# Side-chain recognition at an SRPBCC domain-containing protein

The target, an SRPBCC domain-containing protein: MKELFKTDNHLEPILIVDYEINANCNSVYHAWTELEVFKKWFCPTGFSIVQAEMDLKVGGYFRIHMKSPEGEIYPTKGEYILLDKPNRLVYRDSWDDNRENNEPIITEIIFESLGNKTLMKVYSSFATEKQKENVLSLGITDGWKMFFENLNRVFKEQV

The starting binder: GKEREYLIDPDEIVKHLEKVAKERGLDPDDPEDRKILKEEAKKSLREQIKAQPENFVGLDPDDPEEVEKFVDDFMNTPFAERIWNVLKLRLKQ

Co-folded model of the target and the binder:
Amino acid sequence: MKELFKTDNHLEPILIVDYEINANCNSVYHAWTELEVFKKWFCPTGFSIVQAEMDLKVGGYFRIHMKSPEGEIYPTKGEYILLDKPNRLVYRDSWDDNRENNEPIITEIIFESLGNKTLMKVYSSFATEKQKENVLSLGITDGWKMFFENLNRVFKEQV
Amino acid sequence: GKEREYLIDPDEIVKHLEKVAKERGLDPDDPEDRKILKEEAKKSLREQIKAQPENFVGLDPDDPEEVEKFVDDFMNTPFAERIWNVLKLRLKQ
């Protein structure tokens, strides 16, 4: 297997966000890998999804294009690098358009069992210090927390 | 549920390991030397936590049990393999 993270002779900054999810690891992994469930939580409150796709295989992609209440489109894309159910998921996180400076963030999710709950650890490996600074200033941490709160809401509301 | 947000500089870890490996003649592919280098990596990460606690939200820098669990967990992630690979590249130079 080729190296999961592209680095010559330096390691770029890494952000880790941990969050407790009120469901077991198999359920949490399923929520990431079943499109109809993924769509319920991987979108900020108030936004709508205008395009959603998932090809769940290494080298496959998910695409979740979100529309703000103001009408702005946020075209997210993830290329699956590793699918290790129910323990670990890794993808290249980028914008699904032809914008400049669209170097992917490597996003790795580790699902640690707490019995009936899961500690979800999200690792973001940035391509450059500038990308890290830009993404932090745009609120990536708040974005993850919002998604995690939505994910917990999905499990609370399941019938 | 405790929310945690950590910003790590792994290049500083590798920089420290490179210095230690060169000074002590350690080989990261030797299992016993790897154990020594792993402890030095944890030391380096402890120093980041102490020096810049604002980068480790939700981690109590004065709770040794919590800090040790964090540094152990980080060094056991798949990311830690990148630390060893980059260290080996730098030692060839």

Nothing was tested at the bench, so all structures and effects on binding described here are a model's predictions.

## The paired strand and the helices beside it

The first round made the change F74W in binder helix 3, and predicted affinity fell. Phenylalanine had rested against target I16, whereas tryptophan only grazed target I16 and Y123. Binder F79 gained contact with target E108, but the larger indole ring apparently fitted this hydrophobic patch less well.

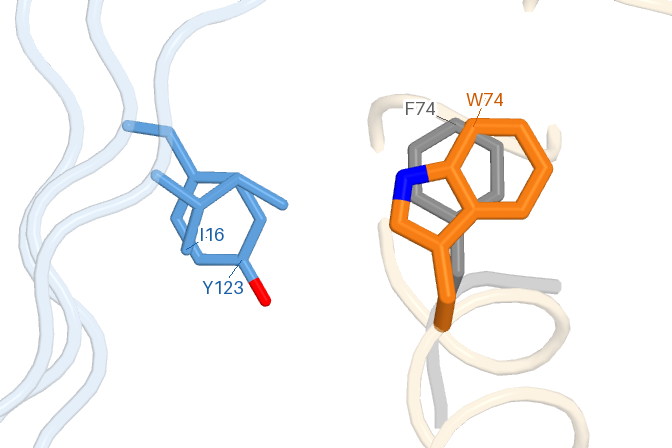
F74W beside target I16 and Y123, with the old side chain in gray, the new one in orange and target residues in blue. Only one of the repeated predictions is pictured each time, with dashes for its possible hydrogen bonds; the text goes by what most predictions agree on, which may be fewer bonds.

P10L, in binder helix 1, scored far below the starting design. Proline had nestled against target L11, E12 and I14, and with leucine the binder could not be placed reliably. Proline's compact ring and restricted backbone may both have suited this spot at the head of the helix.

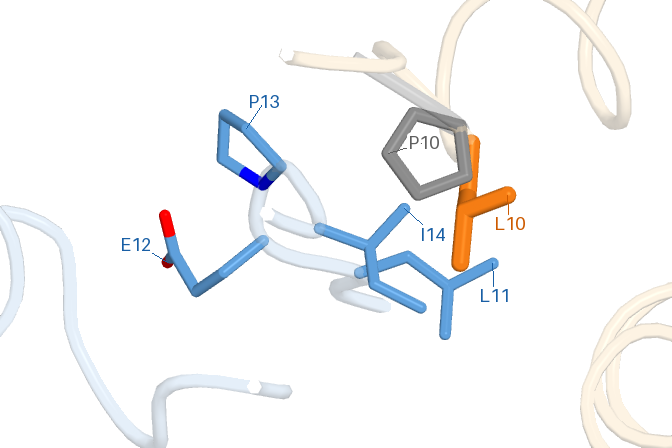
P10L with target L11, E12, P13 and I14.

I8M, in the binder's strand, left predicted affinity about level and was not kept. The main-chain hydrogen bond to target I14 survived, as expected of an interaction that needs no particular side chain. Methionine added contacts with target I14 and I16, but these brought no evident benefit.

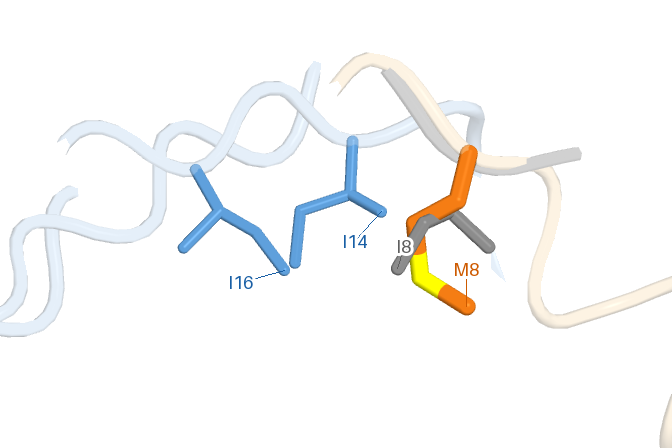
I8M with target I14 and I16.

Round four tried V14I in binder helix 1, which scored on a par with the starting design and was set aside. The extra methyl group turned a glancing touch on target L11 into proper packing, and binder L89 reached target T7. Binder E5, however, lost its salt bridge to target K145, perhaps offsetting those gains.

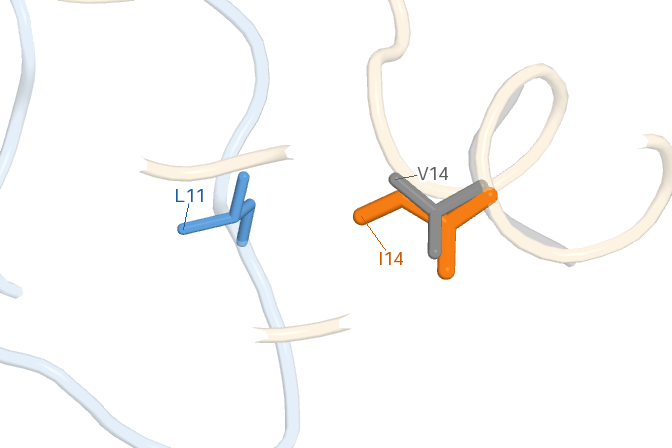
V14I beside target L11.

E5M in the strand and D11V in helix 1 were together predicted to diminish binding sharply. Binder E5 had lain against target T141 and paired with target K145, while binder D11 had hydrogen-bonded to target H10 and the backbone of target L11. With both carboxylates replaced by nonpolar groups, no dependable binding arrangement emerged. Either change, or both, could have been responsible.

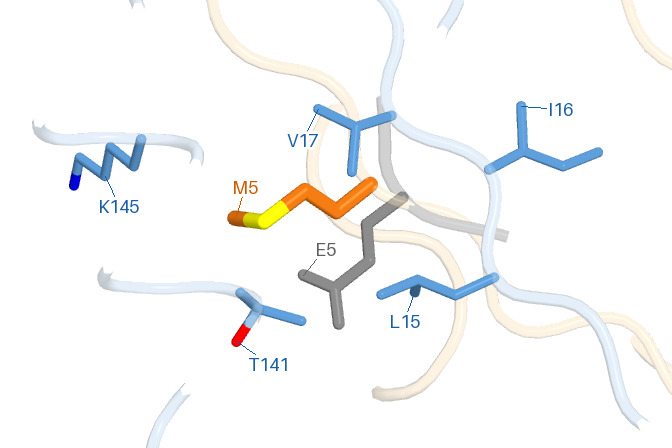
E5M with target L15, I16, V17, T141 and K145.

R90I, in binder helix 4, was inferior by the score. Arginine had donated a hydrogen bond to the backbone of target N9, and isoleucine, shorter and without a side-chain donor, made no lasting contact. Binder F74 also came away from target I16. The exposed backbone of this target loop seemed to favor a long polar partner.

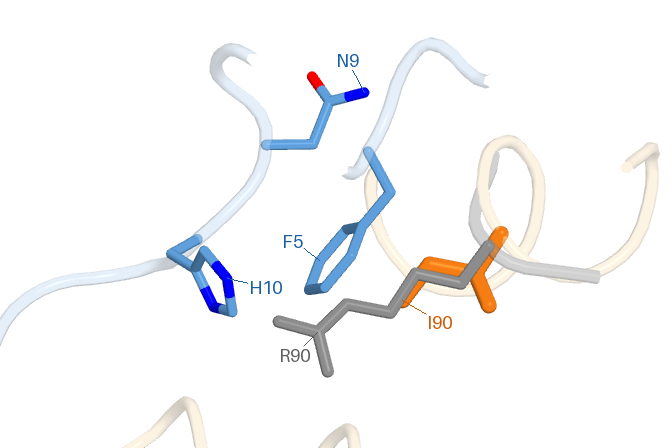
R90I with target F5, N9 and H10.

With P10I in round seven, predicted affinity fell steeply. As with leucine, proline's fit against target L11, E12 and I14 gave way to an uncertain placement of the binder. The similar result with both aliphatic replacements suggested that this helix 1 position depended on proline's shape or rigidity, beyond mere hydrophobicity.

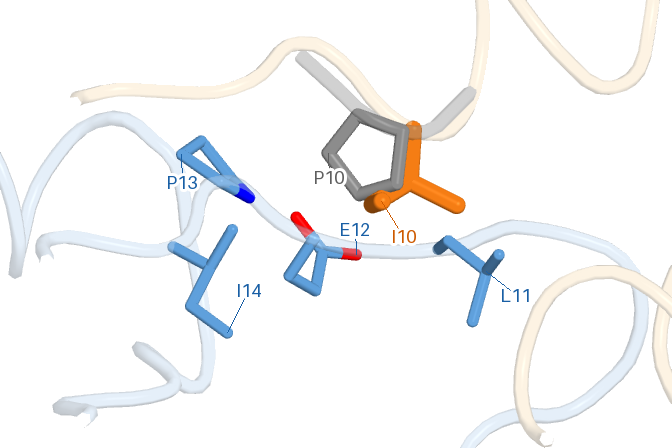
P10I laid onto the earlier design's pose, with target L11, E12, P13 and I14.

R4L and L7S, both in the binder's strand, scored below the starting design, which remained the best design so far. Leucine at position 4 kept the main-chain bond to target D18 and lay against that residue. Serine at position 7 hydrogen-bonded to target K132 but gave up leucine's packing on it and on target L15. Lost hydrophobic cover was a plausible cost, though neither change was tried alone.

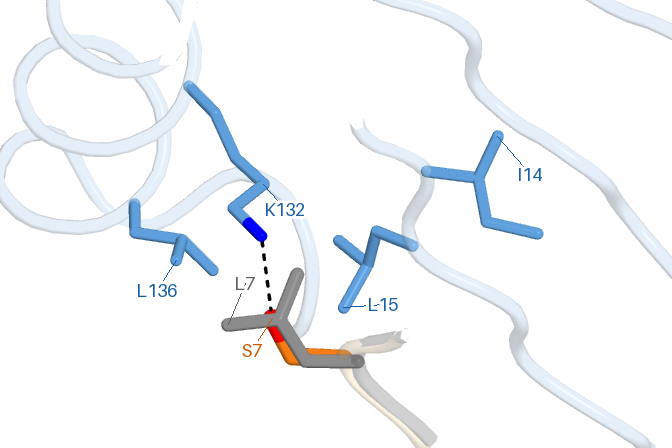
L7S with target I14, L15, K132 and L136.

## The N-terminal loop and the start of helix 4

E3F, in the binder's N-terminal loop, was predicted to boost binding and gave a new best design so far. Glutamate had touched target Y19 and formed a salt bridge with target K145. Phenylalanine settled among target V17, Y19, T141, W144, K145 and F148, a largely hydrophobic pocket between strand and helix.

Nearby, binder R4 gained a salt bridge to target D18, while binder E5 lost its own to target K145 and met target V17. Burying a ring among aromatic neighbors was apparently worth more than the ion pairs given up.

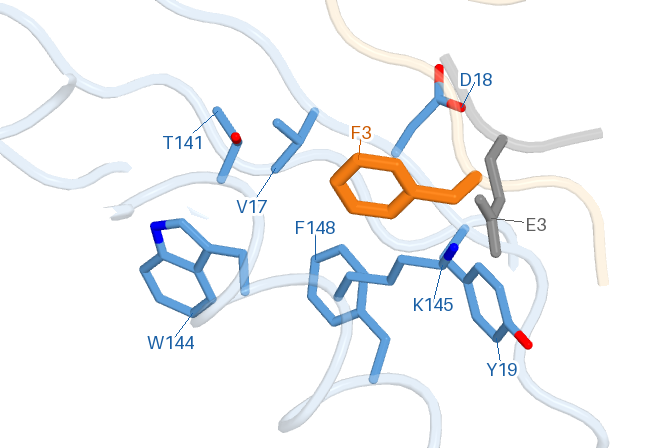
E3F with target V17, Y19, T141, W144, K145 and F148.

Round ten added I8M in the strand and P78E in helix 4 to the E3F design; predicted affinity rose, and both were carried forward. Methionine kept the main-chain bond to target I14 but lost the packing that isoleucine made there in this design. Binder P78 had leaned on target R88 and I110. Glutamate instead formed a salt bridge with target R88 and touched target L4, F5, L82 and E108.

Its backbone also hydrogen-bonded to target E108, despite the like charges of the two side chains. Proline lacks an amide hydrogen, so replacing it can free a donor at the start of a helix. The earlier neutral result for I8M pointed toward P78E as the cause, but that change was never isolated.

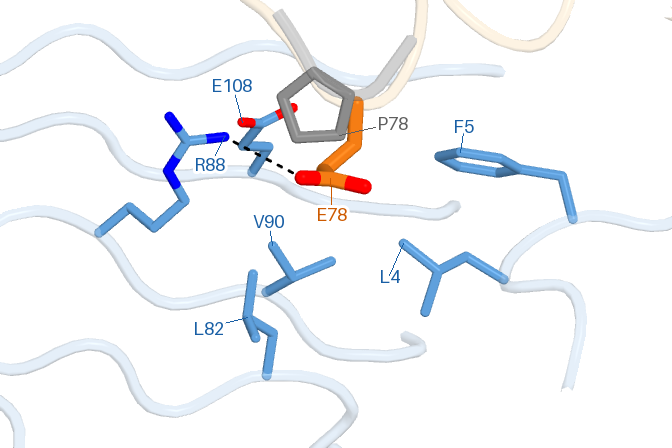
P78E with target L4, F5, L82, R88, V90 and E108, the old binder laid onto the new pose.

D11T in helix 1, combined with E78K in helix 4, was inferior by the score to the best design so far. Threonine merely brushed target L11 and lost aspartate's hydrogen bonds to target H10 and L11. Lysine retained the backbone bond to target E108 but lost the surrounding packing and the salt bridge to target R88, whose positive charge it shared. Binder F79 also lost contact with target I106, E108 and Y123. The cost could not be divided between the two changes.

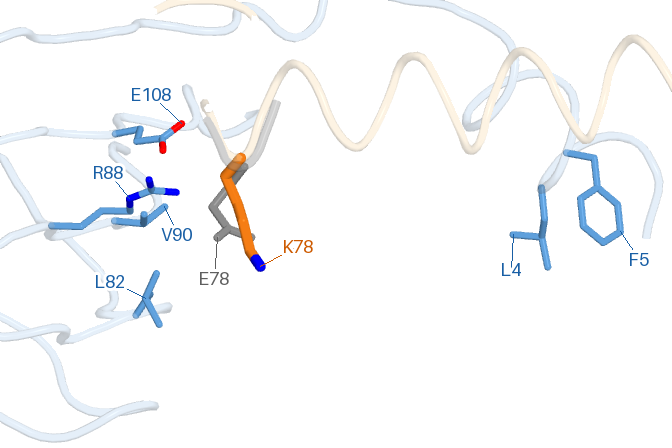
E78K with target L4, F5, L82, R88, V90 and E108.

G1M at the N-terminus and T77E in the loop before helix 4 scored far below the best design so far. Methionine traded glycine's backbone hydrogen bond to target Y19 for packing against target Y19 and N152. Threonine had rested on target Y123, whereas glutamate found no stable partner, and binder K69 lost its salt bridge to target E112. A carboxylate may have been poorly suited to the surface near target Y123, but the lost backbone bond could also have mattered.

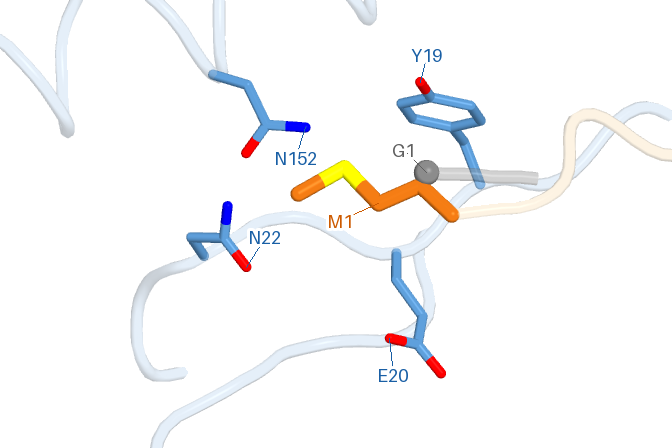
G1M with target Y19, E20, N22 and N152.

## Helices 3 and 4 against the target's sheet

D73E, in binder helix 3, was predicted to diminish binding greatly, although it added only a methylene group. Aspartate had formed a salt bridge with target K121 while lying near the acidic target E112. Glutamate pressed against target I110 and K121 without that bridge, yet stayed close to target E112. The longer chain probably misplaced the charge, keeping the repulsion and losing the attraction.

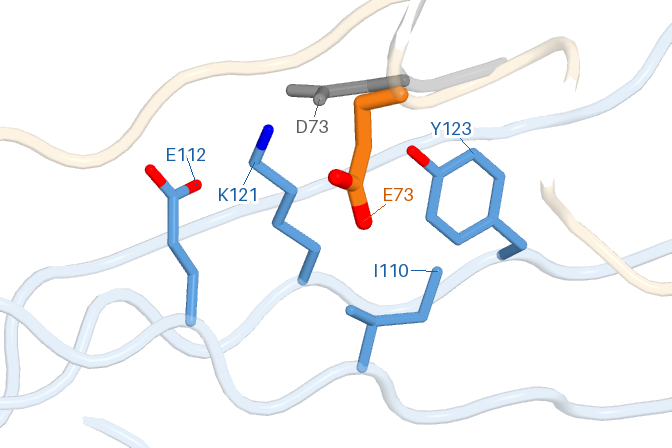
D73E with target I110, E112, K121 and Y123.

F79A, in binder helix 4, scored above the best design so far and was adopted. Phenylalanine had contacted target F5, I14, I106, E108, Y123 and S125. Alanine gave up that packing and made a backbone hydrogen bond to target E108. Binder F74 gained contact with target Y123, while binder R82 lost a hydrogen bond to the backbone of target K6. The ring may have crowded the interface, so that removing it let the helix seat better.

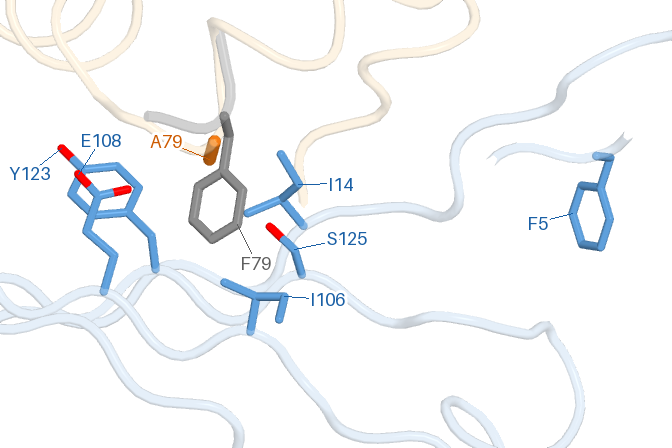
F79A with target F5, I14, I106, E108, Y123 and S125.

L89H, further along binder helix 4, made no appreciable difference to predicted affinity and was not retained. Leucine had only skimmed target N9, while histidine lay against it, and binder T77 picked up target E108. Extra contact at this polar rim seemed to count for little.

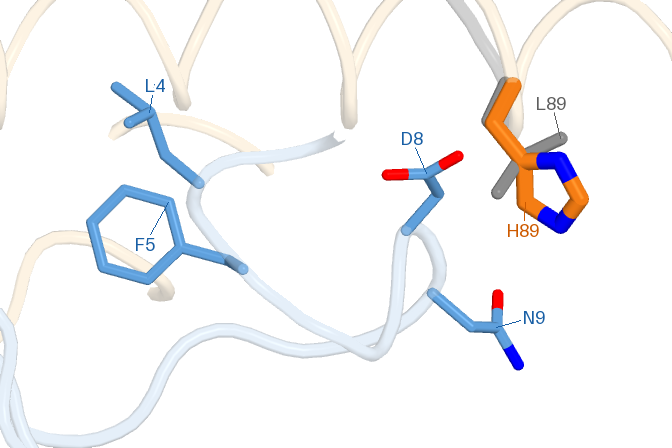
L89H with target L4, F5, D8 and N9.

N76L, in binder helix 3, scored about even with the best design so far and was left out. Asparagine and leucine alike hardly reached target R88, which probably explained the indifference to polarity. Elsewhere, binder T77 gained contact with target E108 and binder L7 lost it with target L15.

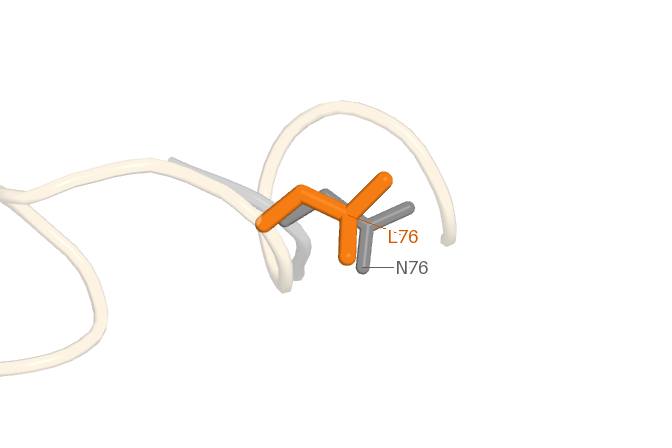
N76L, with no target residue close enough to be drawn.

## What the target wants from a binder

The best design overall carried E3F, I8M, P78E and F79A. It scored far above the starting design, and its interface was predicted with confidence.

Its sequence: GKFREYLMDPDEIVKHLEKVAKERGLDPDDPEDRKILKEEAKKSLREQIKAQPENFVGLDPDDPEEVEKFVDDFMNTEAAERIWNVLKLRLKQ

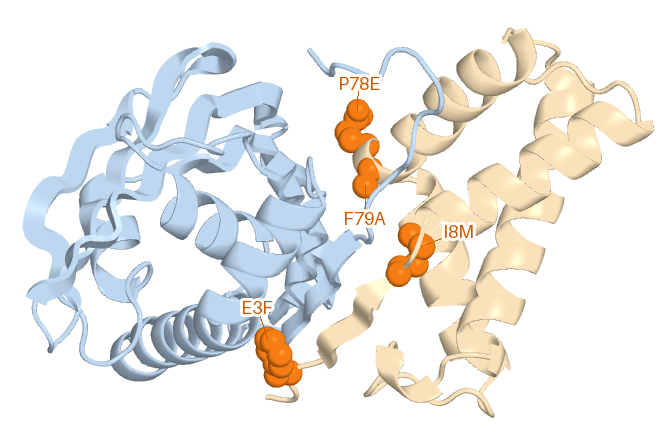
The whole final complex, with the target in pale blue, the binder in pale orange and side chains that differ from the start as orange spheres.

The predictions favored a binder strand whose positions 4, 6 and 8 paired through the backbone with target D18, I16 and I14. Beside it, they favored phenylalanine at binder position 3, in the pocket lined by target Y19, W144 and F148. Position 8 accepted either isoleucine or methionine. Against the target loop spanning N9 to P13, the preferred binder residues were proline at 10 and arginine at 90, and probably a hydrogen-bonding aspartate at 11.

On the target's sheet, the predictions favored a short acid at binder position 73 for target K121, and phenylalanine over tryptophan at 74. Alanine was preferred to phenylalanine at 79, where the backbone bonded to target E108. Evidence from paired changes also supported an acid at binder position 78 facing target R88 and, more tentatively, leucine at 7 and threonine at 77.

The changes to avoid, by these predictions, were aliphatic replacements for binder P10 or R90, a longer acid at 73 and extra bulk at 74 or 79. Substitutions at binder positions 14, 76 and 89 offered no computed advantage, even where they added contact.